User: The target is a LUD domain-containing protein from Eubacteriales, possibly just one domain of it: MNDQETELYKRFKAKLEAVSGECYRVDTAIEAGELVCKVMIEKGINNVALLTSPIASKGNFVNQIQEKGIEVYTDHFREVTPEAHAGITQVSYAIAELGSLVQADQDASVDQRLCSTLVPIHIALVSTSKLIATLKDTMATLHNLPQIPGFVGFITGPSRTSDIERVLTIGVHGPKQLIVIFVDEKIEEVA

The starting design is a 93-residue minibinder: RRRRRRRRPIVPINIFDNAVFVYVKPASAEEDFDDYKLFSETATESYELDYDPDDDEDTDEVREALAEHVENEDLVELIVEIIIARARYILNN

Predicted complex (target, then binder):
Amino acid sequence: MNDQETELYKRFKAKLEAVSGECYRVDTAIEAGELVCKVMIEKGINNVALLTSPIASKGNFVNQIQEKGIEVYTDHFREVTPEAHAGITQVSYAIAELGSLVQADQDASVDQRLCSTLVPIHIALVSTSKLIATLKDTMATLHNLPQIPGFVGFITGPSRTSDIERVLTIGVHGPKQLIVIFVDEKIEEVA
Amino acid sequence: RRRRRRRRPIVPINIFDNAVFVYVKPASAEEDFDDYKLFSETATESYELDYDPDDDEDTDEVREALAEHVENEDLVELIVEIIIARARYILNN
Repeated sequence: MNDQETELYKRFKAKLEAVSGECYRVDTAIEAGELVCKVMIEKGINNVALLTSPIASKGNFVNQIQEKGIEVYTDHFREVTPEAHAGITQVSYAIAELGSLVQADQDASVDQRLCSTLVPIHIALVSTSKLIATLKDTMATLHNLPQIPGFVGFITGPSRTSDIERVLTIGVHGPKQLIVIFVDEKIEEVA
Repeated sequence: RRRRRRRRPIVPINIFDNAVFVYVKPASAEEDFDDYKLFSETATESYELDYDPDDDEDTDEVREALAEHVENEDLVELIVEIIIARARYILNN
């Protein structure tokens, strides 16, 4: 772990906590799964929508979660997320100066959005190597991809209006809670 | 060009109080829109803009829509740059 990554993490964490998000950093994908289970138990989560990802696979998240007696769903998210207590996703980048998460895809990802927006609690996994210092650096990173993404999402903290809206109107306004877990272990992404 | 209308970029934008999602797609990809309807019905604001990256007024319209809801001006400009680049990719491919 280098000093620059630690300073970027501290900046991101401060920004996210200022808007009531929670932020953690772990060394390995296995430790990420252990932390996810701990968080879910503390919050009374009995079922979770888990979007497959490099971190979740390397961390054996399905088995770790099942061993805690928590129901885990890995498909059929359109049917699952209206009833799920939480969703676990891995996002593409994080921006330290904003405390923001970035999702970048070639096309809109239904499952990514279902698990990250239409659940009451979003647990977001981020490779620490994908923590970017500034917005300017973020654009340079996206521009250097093999293809400029056709779908981008920028998420800054948990939704503030979900509590008000759930009482007064029928609507989904994004997760009430956002937990971000940075994982230092470098995991080879398969094309 | 016979593909001009089918490749014409459409820019769906969904805005939540904590997030903004932007999709840049060709008009012919209407079947891929079922999911946009789900998210646009749950968003605080939704836009669906016809977009010509060579038309400065279209770019101004996108910027204005984003700026009304996204307070960070640098983030607005980053999103606009992505929209331009992807729209040009669509028109050329």

Where do they meet?

Model: The binder's second strand pairs with the target strand running from Gly150 to Ile155. On one side, binder helix 1 lies against target Arg78, Val110, Leu114 and Leu118. On the other, helix 3 covers target Leu135, Met139 and Ile148. All structures here are computed, as is every verdict on whether a mutation strengthens, weakens or maintains binding. Each round is compared with the baseline, the best design so far.

User: What happens with V20T, F39W and L75I?

Model: They rank far worse. In the baseline, binder Val20 in strand 2 and Leu75 in helix 3 both touch target Phe154, while Phe39 in helix 1 rests against target Arg113, Leu114 and Leu118. The mutant cannot be placed reliably, so there are no new contacts to explain the drop.

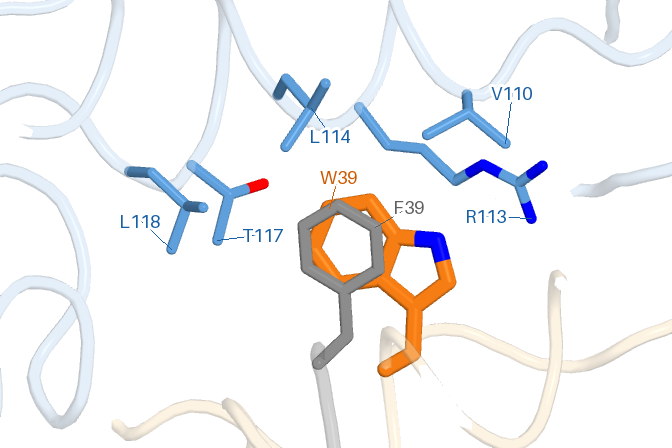
Binder mutation F39W near target Arg113, Leu114 and Leu118, with the old side chain gray, the new one orange and target residues blue. Here and below, any dashes link polar atoms that lie close in one sampled model; the description keeps to bonds found in a majority of the models.

User: And A19L, F39N and L78W?

Model: That set comes out far behind in the prediction. Binder Leu19, in strand 2, adds target Thr117 to its Ile155 contact, but small, polar Asn39 only grazes the patch phenylalanine covered. In helix 3, Trp78 reaches target Val102 and Leu142 and leaves Phe154, while binder Glu81 and Ile82 lose target Met139. Poorer hydrophobic fit on both helices may be responsible.

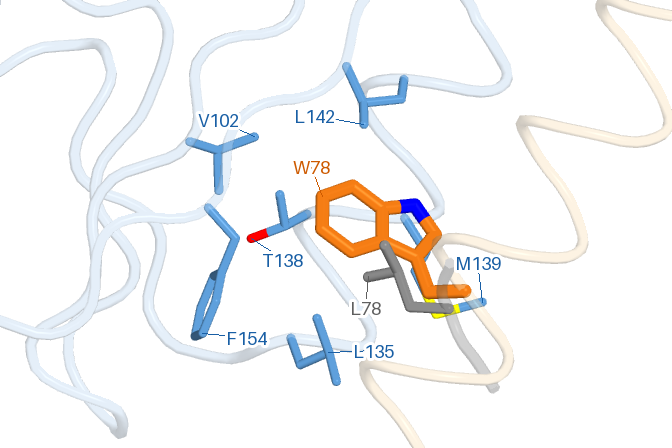
Binder mutation L78W among target Leu135, Met139, Leu142 and Phe154.

User: How about V20F, F39W and R86V?

Model: The design ranks far worse, and the binder shifts on the target. Its Phe20 keeps the backbone pairing with target Phe154, but Trp39 trades target Leu114 for Thr117. In helix 3, Val86 cannot make arginine's hydrogen bonds to target Gln106 and the Ile148 backbone. Added bulk and lost bonds could both contribute.

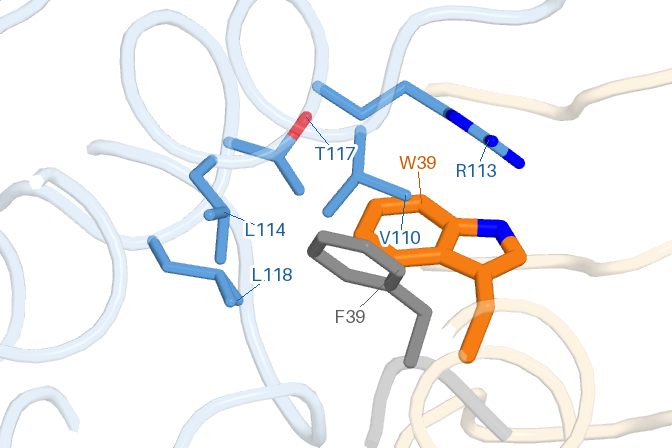
Binder mutation F39W beside target Arg113, Leu114, Thr117 and Leu118.

User: What do N14A, A19V and A85E do?

Model: They put the design far behind in the prediction. Binder Ala14, in strand 1, loses only a glancing contact with target Arg113, and Val19 still touches target Ile155. Glu85, in helix 3, even gains a hydrogen bond to target His143, although binder Thr42 leaves target Leu118. These contacts do not explain so large a fall.

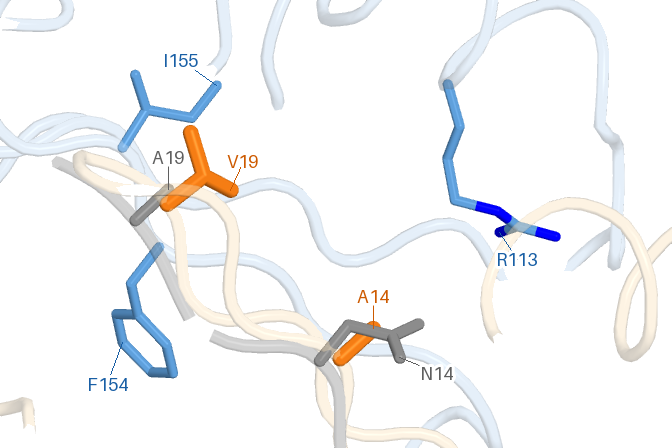
Binder mutations A19V and N14A near target Arg113, Phe154 and Ile155.

User: What about L38I with R86V?

Model: The pair ranks worse. In binder helix 1, Ile38 gives up target Leu118 and only brushes Arg78. Val86 again loses arginine's hold on the target loop around Ile148. Binder Val24 gains contacts there, apparently too little to compensate.

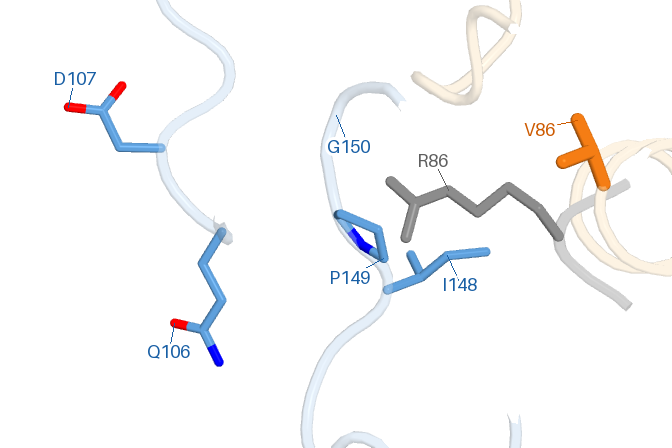
Binder mutation R86V by target Gln106, Ile148, Pro149 and Gly150.

User: And two lysines, A19K and I79K?

Model: They come out far behind in the prediction, with no dependable placement of the binder. Its original Ala19 and Ile79, the latter in helix 3, touch target Ile155 and Phe154 respectively. Burying charges against those nonpolar side chains would be costly, though that is only an inference.

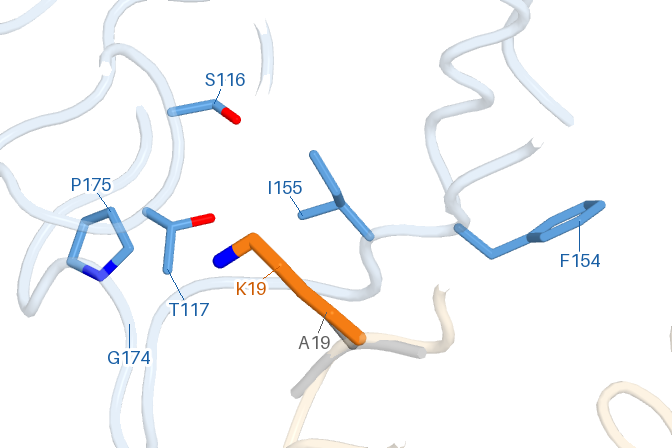
Binder mutation A19K near target Thr117, Phe154 and Ile155.

User: How do D35N and R88D fare?

Model: Far worse than the baseline. In binder helix 1, Asp35 forms a salt bridge with target Arg78, which neutral asparagine reduces to a hydrogen bond. Binder position 88, in helix 3, has no lasting target contact either way, but nearby Glu81 and Ile82 lose target Met139. The missing salt bridge is a plausible cause, as is an indirect effect of the charge reversal.

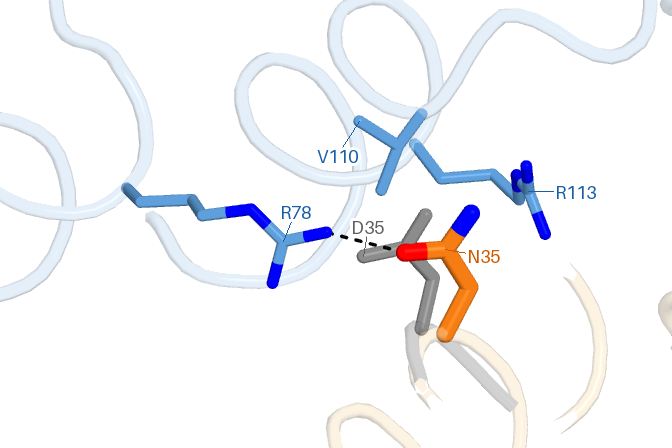
Binder mutation D35N with target Arg78, Val110 and Arg113.

User: What about A19Y and D35Q?

Model: This pair also ranks far worse. Binder Tyr19 reaches much more of the target, including Pro175 and a hydrogen bond to His122, but neighboring Asn18 rearranges against the target's Gly157 to Ser159 loop. Binder Gln35 keeps target Val110 and loses Arg78. Extra contacts need not mean a better fit.

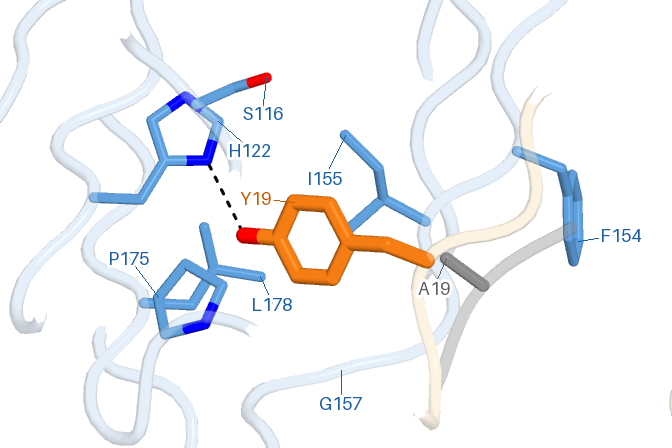
Binder mutation A19Y among target Ser116, His122, Ile155 and Pro175.

User: And N18Q, F21M and Y23L?

Model: The prediction puts them far behind. In the binder loop before strand 2, Gln18 loses the hydrogen bond to target Gly157. Within the strand, Met21 drops target Gly153 and Ile155, and Leu23 exchanges target Asp107, Ala108, Gly150 and Phe151 for Arg113. The central strand seems less snugly seated, though no one mutation can be blamed.

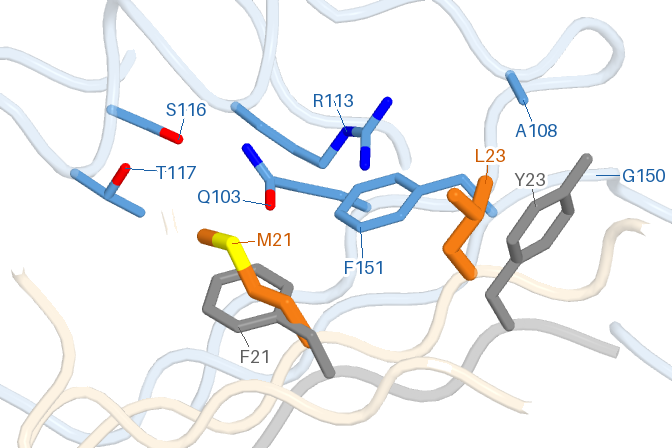
Binder mutations F21M and Y23L near target Ala108, Arg113 and Phe151.

User: What comes of V24L and L78F?

Model: They rank worse. Binder Leu24, in strand 2, keeps its backbone bond to target Gly150 and adds Val152, while Phe78 adds target Leu142. Binder Ile82 loses those same two partners, so the larger side chains may simply displace a neighbor.

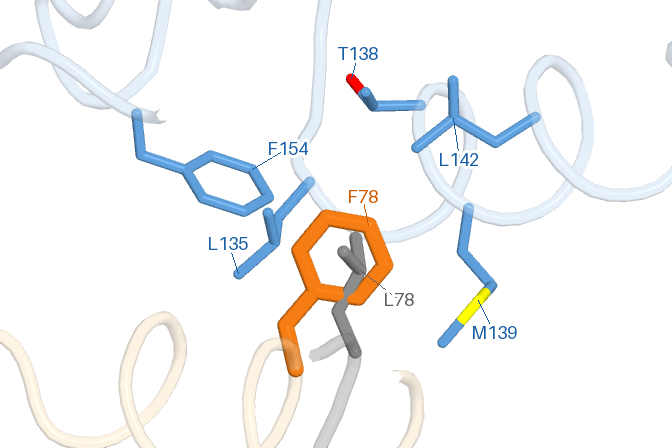
Binder mutation L78F against target Leu135, Met139, Leu142 and Phe154.

User: How about A19S, L75M and R86A?

Model: Together they come out far behind in the prediction. Binder Ser19 still touches target Ile155, Met75 moves from target Leu135 toward Thr156, and Ala86 has no stable target contact. Helix 3 thus loses contacts at both ends of its binding face, which may loosen it.

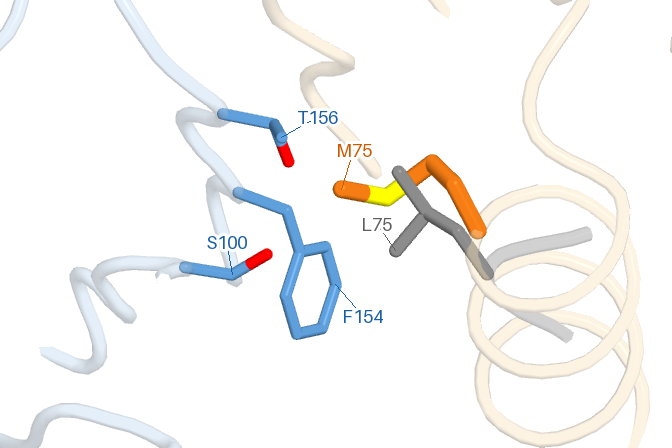
Binder mutation L75M near target Ser100, Phe154 and Thr156, with the old binder overlaid on the new pose.

User: And D35L, D74L and L75A?

Model: The result ranks far worse. Binder Leu35 keeps target Val110 but cannot form the salt bridge. In helix 3, Leu74 settles against target Leu135, while Ala75 scarcely reaches it and loses Phe154. Moving the leucine one position over does not appear to offset these losses.

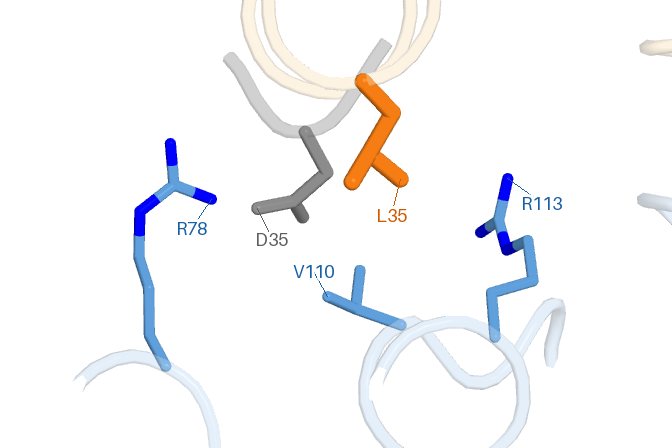
Binder mutation D35L beside target Arg78, Val110 and Arg113.

User: What do E81S and I82L do?

Model: They come out ahead in the prediction and become the new baseline. In binder helix 3, Ser81 swaps glutamate's contact with target Met139 for a hydrogen bond to His143. Leu82 keeps target Leu142 and Val152, and also trades Met139 for His143. Binder Thr42 gains a backbone bond with target Val172. A small polar residue beside a reshaped hydrophobic one may suit this partly polar spot, but their contributions cannot be separated.

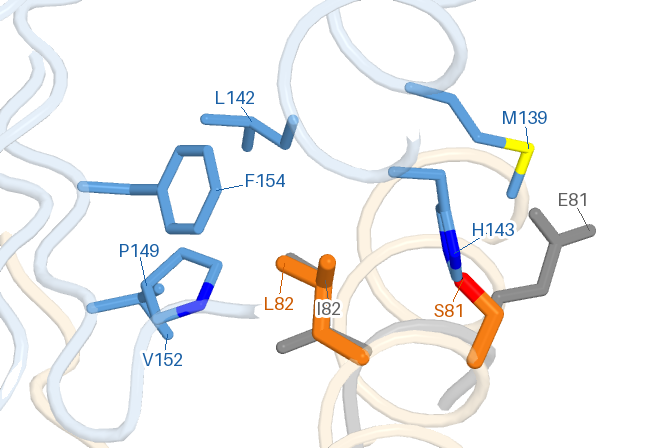
Binder mutations I82L and E81S by target Met139, Leu142, His143 and Val152.

User: From there, what about F16Y and R86K?

Model: They rank about level, so the baseline stands. Binder Tyr16, in strand 1, keeps target Thr117 and adds His173. Lys86 loses the bonds to target Gln106 but retains the one to the Ile148 backbone, and binder Thr42 loses its new bond. A long, positive side chain may preserve enough here, unlike valine or alanine.

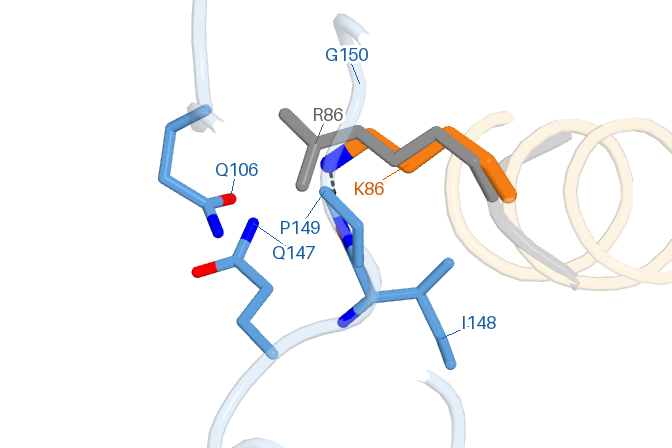
Binder mutation R86K near target Gln106, Ile148 and Gly150.

User: And L75R with L78N?

Model: That pair ranks far worse. Both binder leucines touched target Leu135 and Phe154. Arg75 only skims the surface, Asn78 keeps just Leu135, and binder Val20 also loses its side-chain contact with Phe154. Charged and polar groups probably suit this greasy patch poorly.

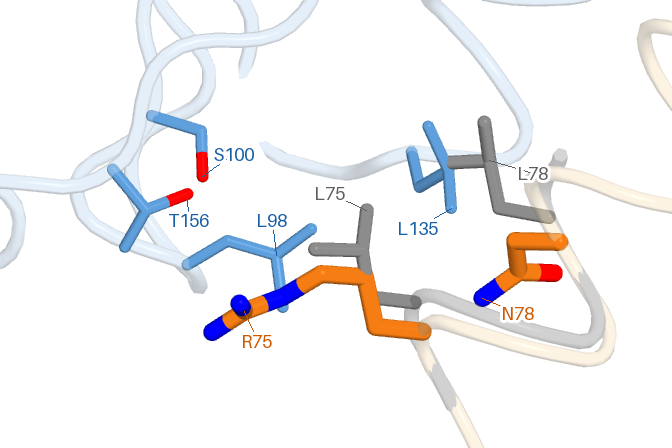
Binder mutations L78N and L75R near target Leu98, Leu135 and Thr156, with the old binder overlaid on the new pose.

User: What happens with N14Q, L38S and L75V?

Model: They fall far behind in the prediction. Binder Gln14 preserves the baseline's hydrogen bond to target Arg113, but Ser38 loses target Leu118. Val75 keeps both its partners, yet binder Val20, Leu78 and Ile79 stop nestling against target Phe154. Shorter side chains may leave both helices less well supported.

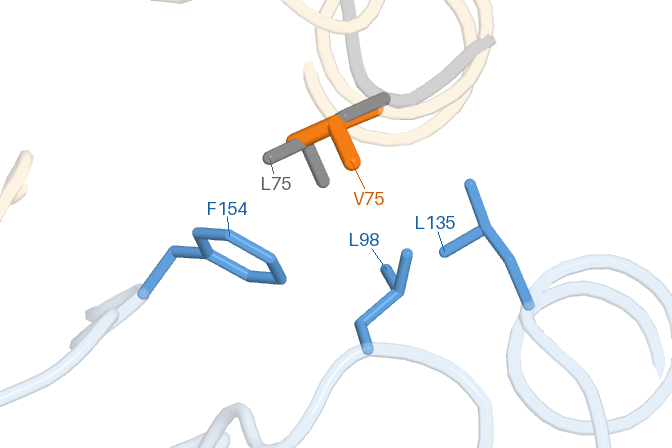
Binder mutation L75V with target Leu98, Leu135 and Phe154.

User: How do F16Y, Y23I and L78G fare?

Model: They rank better, and all three join the baseline. Binder Tyr16 still touches target Thr117. Ile23 loses the hydrogen bond to target Asp107 but keeps Ala108 and Phe151, which Leu23 did not. Gly78 gives up nearly all of leucine's contacts. Meanwhile binder Leu82 trades target Val152 for Met139, and Leu38 gains target Arg78. Isoleucine favors strands, and glycine might let helix 3 settle differently, but the contacts do not clearly explain the gain.

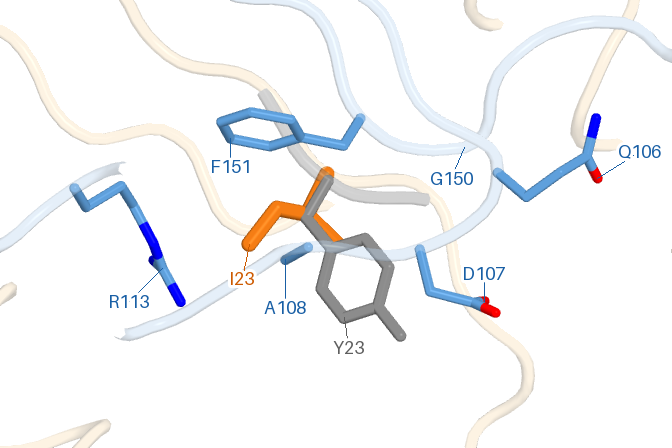
Binder mutation Y23I near target Asp107, Ala108 and Phe151.

User: And D32A, D35A and L91I?

Model: They come out far behind that baseline in the prediction. Binder positions 32, in a loop, and 91, in helix 3, make no persistent target contact before or after. Ala35 loses the salt bridge to target Arg78, making it the likeliest cause. Binder Leu38 also leaves that arginine, and Arg86 loses a hydrogen bond to target Gln106.

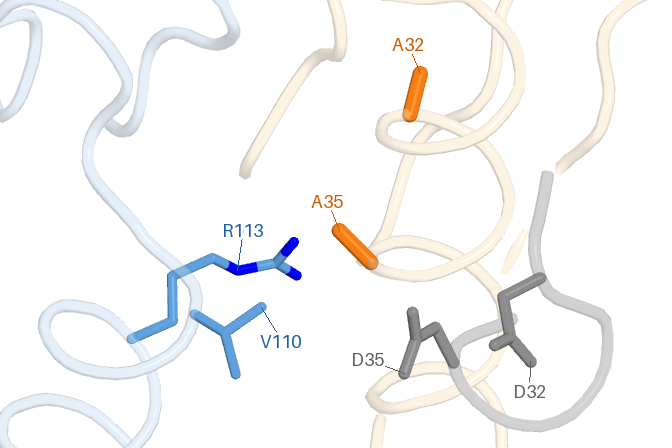
Binder mutations D35A and D32A near target Val110 and Arg113, with the old binder overlaid on the new pose.

User: Which design is best overall?

Model: The one carrying F16Y, Y23I, L78G, E81S and I82L, which ranks better than the start and has a confidently predicted interface.

Its sequence is: RRRRRRRRPIVPINIYDNAVFVIVKPASAEEDFDDYKLFSETATESYELDYDPDDDEDTDEVREALAEHVENEDLVEGIVSLIIARARYILNN

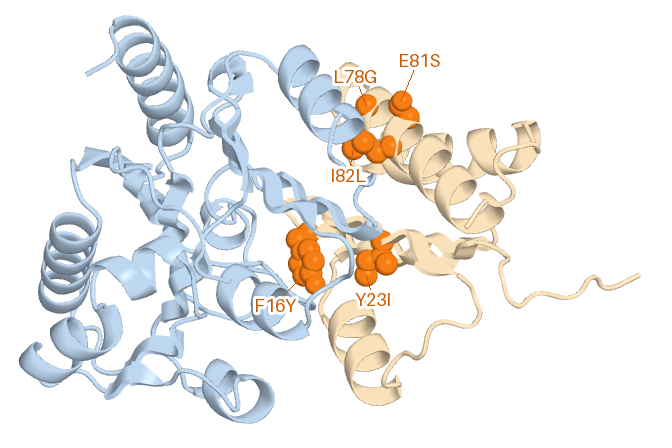
The whole final complex, with the target pale blue, the binder pale orange and side chains that differ from the start as orange spheres.

User: So what does this target want from a binder?

Model: The predictions favor backbone pairing of binder Asn18, Val20, Val22 and Val24 with target residues 150 to 156. Along that strand they favor small Ala19, aromatic Phe21 and hydrophobic Ile23, with binder Asp17 just before it hydrogen bonding to target Ser159 and Thr161.

On binder helix 1, they favor negative Asp35 facing target Arg78, and hydrophobic Leu38 and Phe39 over target Leu118. On helix 3, they favor Leu75 and Ile79 against target Phe154, Ser81 and Leu82 by target His143, and a long, positive residue at 86 reaching the target's Ile148 backbone.

The predictions argue against removing the charge at binder position 35, replacing Ala19, Phe39 or Leu75, putting a short nonpolar residue at 86, or adding bulk at 78, where glycine is tolerated. Because mutations always came in groups, these preferences are inferred from patterns across rounds.